Client: Which surface of the target does this nanobody cover?

Consultant: It covers a helix and the neighbouring strand of an acylphosphatase from a Vulcanimicrobiota bacterium. The structures and binding effects discussed here are all predictions, not experimental findings.

Client: Here is the target: MRERRNVRIRGGVQGVFFRATVRRIASRYDVHGFVRNVGTDVVEIEAEGAAEVVNAFIADVLAHPPPGARIDDLRSEAVAVLRETGFCVKADLRMRAGE

And the starting nanobody: QVQLVESGGGSVQAGGSLRLSCAASGNVSGIIIAGWFRQAPGKEREGVAALVISNGKAYYADSVKGRFTVSLDNAKNTVYLQMNSLKPEDTALYYCAALVDLSNPDNPKPTERLYWGQGTQVTVSA

Numbering runs sequentially along each chain, without an antibody scheme. What does I33R do? In CDR1, Ile33 rests against the target's Asn55, Ile58 and Ala59.

Consultant: It scores far below the starting design, our reference, and has no reliable predicted pose. A long, charged side chain probably fits this largely nonpolar helix patch badly.

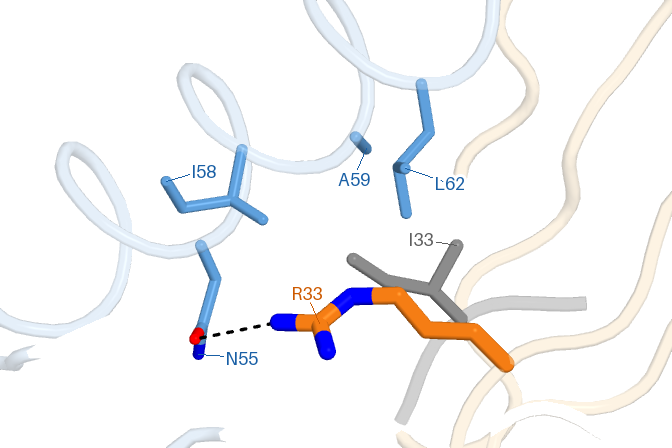
I33R beside target Asn55, Ile58, Ala59 and Leu62, with the old side chain gray, the new one orange and target residues blue. Each close-up shows one of several predicted models, with close polar atoms joined by dashes; the discussion ignores those that don't recur across predictions.

Client: And I33M, against the same three residues?

Consultant: This is a much poorer predicted binder, again without a dependable placement. Methionine is nonpolar too, so isoleucine's compact, branched shape may matter.

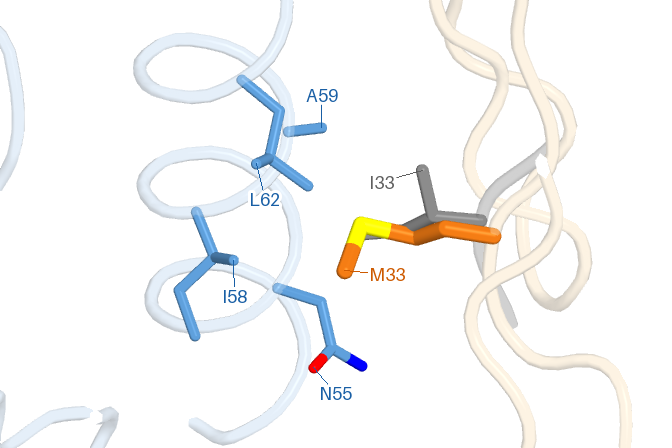
I33M with target Asn55, Ile58, Ala59 and Leu62.

Client: Leu99 in CDR3 touches target Leu74. What about L99W?

Consultant: It comes out behind in the prediction. Tryptophan keeps that contact, reaches target Asn55 and Ile58, and hydrogen-bonds to Ser76. Other contacts appear, but binder Trp116 stops packing against target Asp72, suggesting that the bulk shifts the interface.

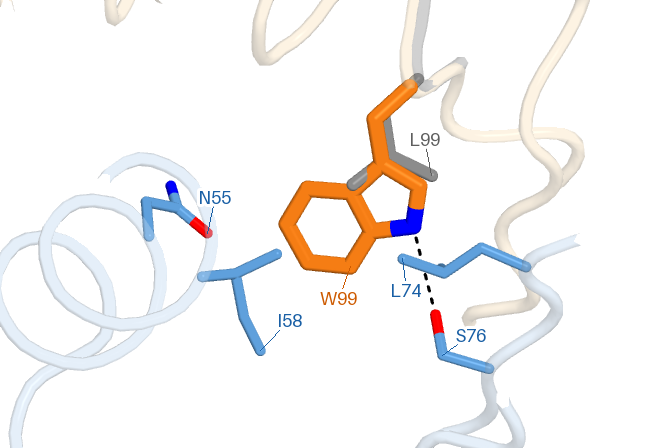
L99W among target Asn55, Ile58, Leu74 and Ser76.

Client: Lys109 in CDR3 forms a salt bridge with target Glu77. How does K109P fare?

Consultant: Predicted binding is essentially unchanged, and the reference stays. Proline trades the bridge for contact with target Ala78, so that charge pair seems dispensable.

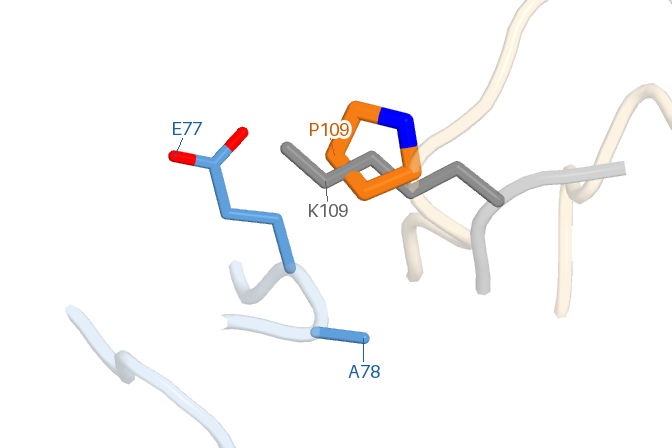
K109P near target Glu77 and Ala78.

Client: What about E112V? In CDR3, Glu112 pairs with target Arg5 and hydrogen-bonds to Ser76 through both backbone and side chain.

Consultant: The predicted effect is negative. Valine lies against Ser76 and keeps the backbone bond, but loses both polar side-chain interactions, which may explain the drop. Binder Trp116 also loses its packing against target Asp72.

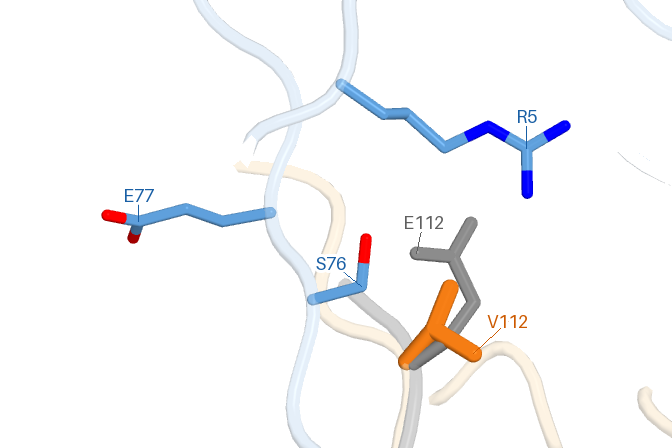
E112V beside target Arg5, Ser76 and Glu77.

Client: Ile32 in CDR1 only grazes target Arg5 and Asn55. What happens with I32Y?

Consultant: It is predicted to impair binding severely, and no trustworthy pose emerges. Those faint contacts don't explain this; perhaps isoleucine supports the loop's shape.

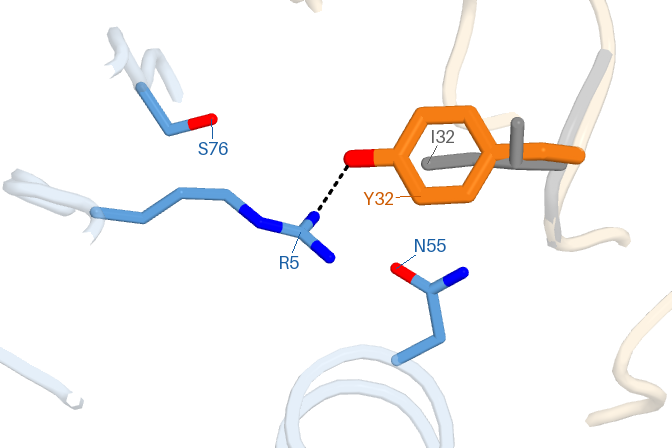
I32Y near target Arg5, Asn55 and Ser76.

Client: Arg113 in CDR3 lies against another positive residue, target Arg75. And R113E?

Consultant: It scores about level with the reference and isn't kept. Glutamate retains the contact and forms a salt bridge with Arg75, but the cost of shedding water may offset that attraction.

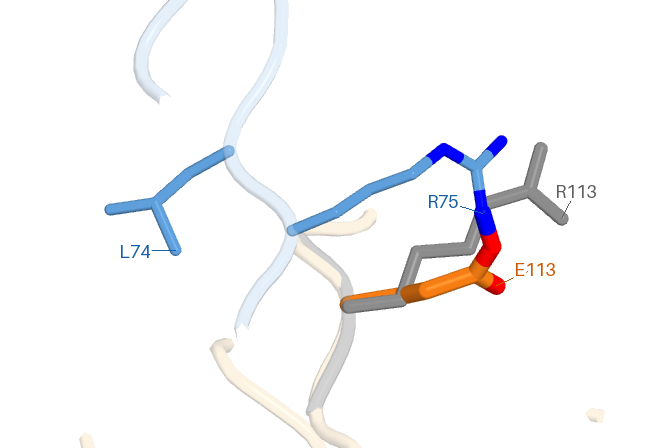
R113E with target Leu74 and Arg75.

Client: What does E112T do, replacing the glutamate that bonds to target Arg5 and Ser76?

Consultant: It is predicted to improve binding, and this design becomes the reference. Threonine gives up the salt bridge but keeps both hydrogen bonds to Ser76. Since valine has a similar shape, the hydroxyl probably makes the difference.

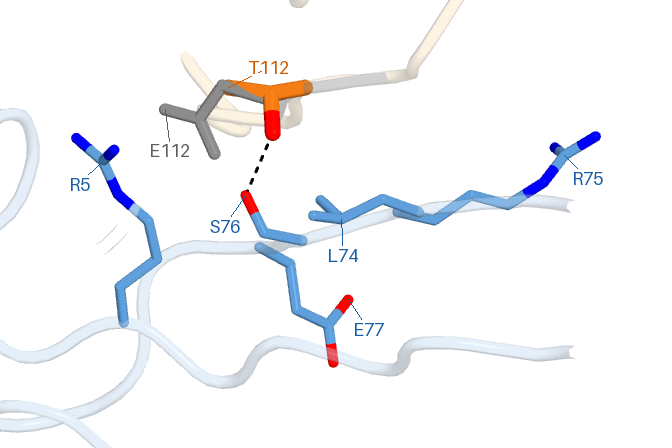
E112T alongside target Arg5 and Leu74 through Glu77.

Client: With Thr112 now bonded to target Ser76, what about T112F?

Consultant: That design falls far behind in the prediction. The ring contacts target Arg5 and Ser76, and the backbone bond survives, but the side-chain bond goes. Extra packing seems a poor substitute.

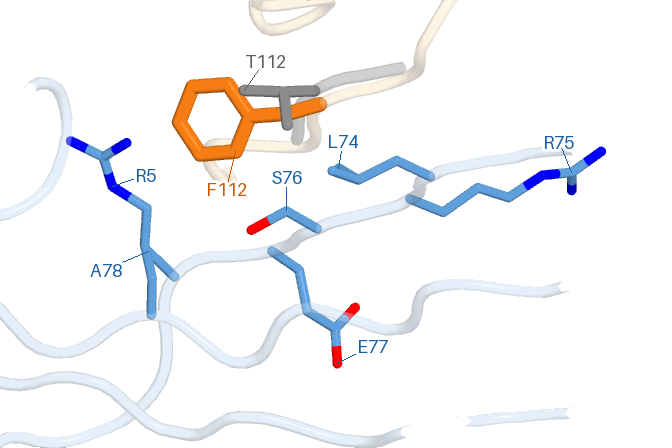
T112F alongside target Arg5 and Leu74 through Ala78.

Client: Pro110 in CDR3 touches target Ala78, and their backbones share a hydrogen bond. How does P110V do?

Consultant: It is a better predicted binder, so Val110 joins Thr112 in the reference. The backbone bond remains while the packing disappears, so contacts don't explain the gain. Valine may suit an extended backbone better.

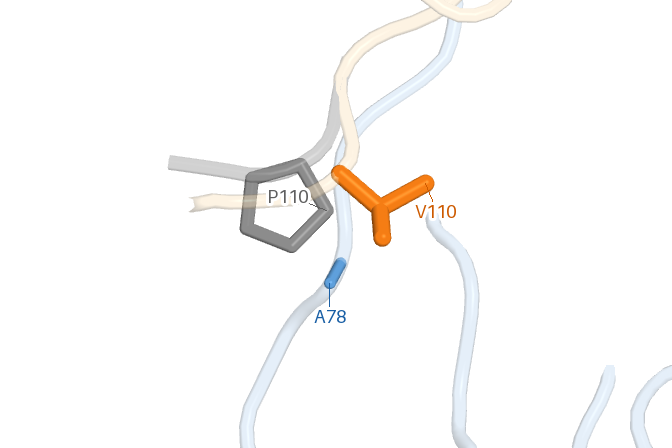
P110V next to target Ala78.

Client: Its neighbour Thr111 just brushes target Ser76 and Glu77. And T111Y?

Consultant: It scores below the reference. Tyrosine only skims those residues and target Arg75, while binder Val110 gains packing against target Ala78. Nothing there clearly accounts for the loss.

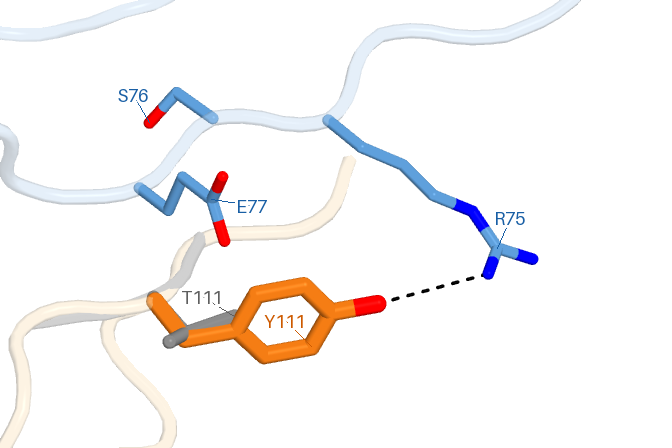
T111Y near target Arg75, Ser76 and Glu77.

Client: What about T112D, at the threonine with two hydrogen bonds to target Ser76?

Consultant: The predicted effect is strongly negative. Aspartate keeps both bonds, packs against Ser76 and restores the bridge to target Arg5, so the contacts offer no explanation. This position may favor a side chain that is at once small, polar and uncharged.

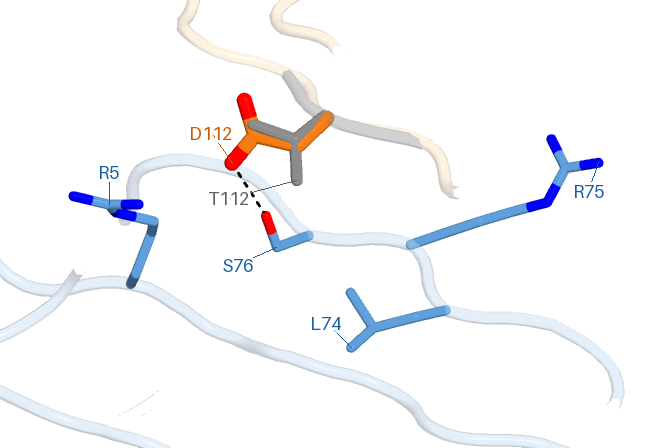
T112D with target Arg5, Leu74, Arg75 and Ser76.

Client: In CDR2, Tyr59 covers Ala56, Ala59 and Asp60 of the target helix. What does Y59W do?

Consultant: It comes out ahead in the prediction and is added to the reference. Tryptophan keeps those contacts, reaches target His64 and hydrogen-bonds to target Tyr29. The larger ring probably helps by spanning from the helix to the adjacent loops.

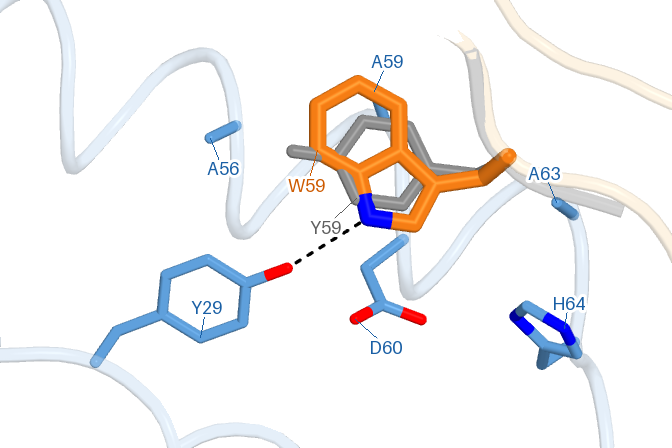
Y59W among target Tyr29, Ala56, Ala59, Asp60, Ala63 and His64.

Client: Leu114 in CDR3 meets target Leu74 through packing and a backbone hydrogen bond. How about L114N?

Consultant: It scores far below the reference, with no reliable bound arrangement. Polar asparagine likely removes a hydrophobic contact that steadies the backbone pairing.

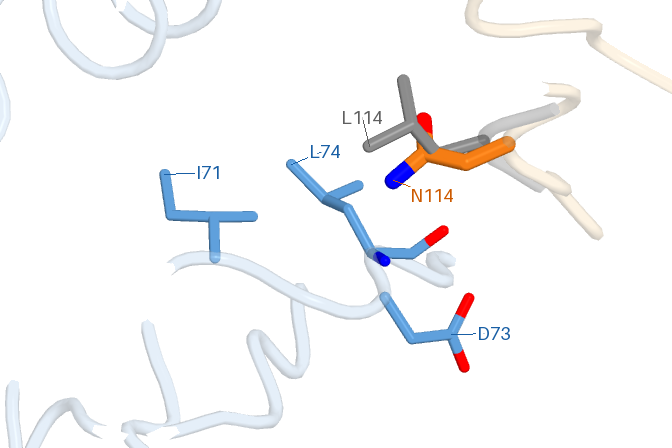
L114N laid onto the earlier design's pose, with target Ile71, Asp73 and Leu74.

Client: And R113L, where the binder's arginine still sits against target Arg75?

Consultant: This is a much poorer predicted binder. Leucine still touches Arg75 and removes the like-charge pairing, so contacts don't show why. As arginine and glutamate are both tolerated, the position may need a long, water-friendly side chain.

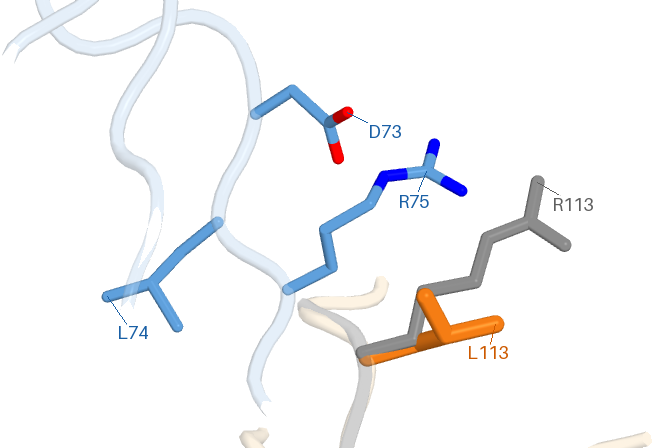
R113L beside target Asp73, Leu74 and Arg75.

Client: Ser54 in CDR2 has no consistent contact with the target. What about S54N?

Consultant: The predicted effect is neutral, and the mutation isn't kept. Asparagine makes no lasting contact either, which is probably why. Elsewhere, binder Trp59 gains a hydrogen bond to target Asp60, and binder Val52 loses contact with target Asn55.

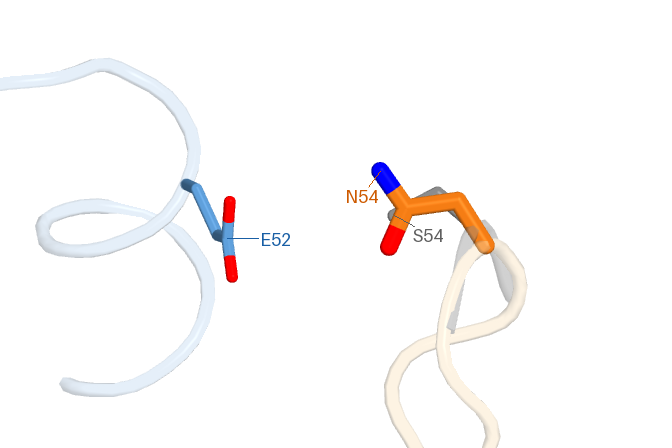
S54N with target Glu52.

Client: Which design is best overall?

Consultant: The one carrying Y59W, P110V and E112T. It is a far better predicted binder than the start, with a confidently modelled interface.

Its sequence is: QVQLVESGGGSVQAGGSLRLSCAASGNVSGIIIAGWFRQAPGKEREGVAALVISNGKAWYADSVKGRFTVSLDNAKNTVYLQMNSLKPEDTALYYCAALVDLSNPDNPKVTTRLYWGQGTQVTVSA

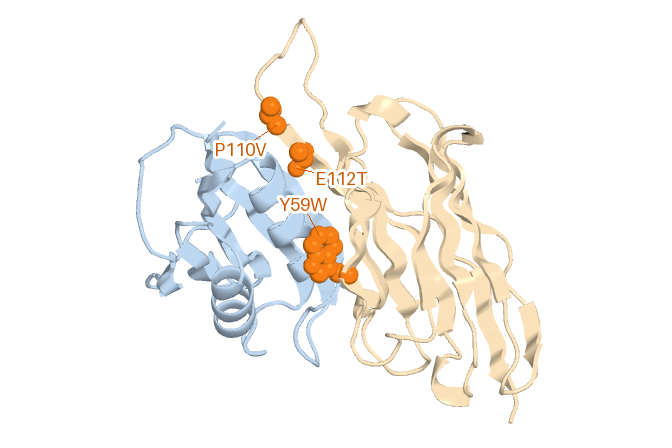
The final complex, with the target pale blue, the binder pale orange and side chains that differ from the start as orange spheres.

Client: So what does this target want from a binder?

Consultant: Against the target helix, the predictions favor branched, nonpolar Ile33 and the broad ring of Trp59. Along the strand, they favor backbone pairing of binder Val110, Thr112 and Leu114 with target Ala78, Ser76 and Leu74, with a small hydroxyl side chain at 112 and a hydrophobic one at 114. The framework's Phe37, Glu44, Arg45, Tyr60 and Trp116 also make contacts, though no mutation tests them.

On the binder, the predictions argue against large aromatics at 32, 99, 111 and 112, aspartate or valine at 112, and leucine at 113, where long, charged side chains fit. An added salt bridge does not by itself improve predicted binding; shape and backbone pairing appear to count for more.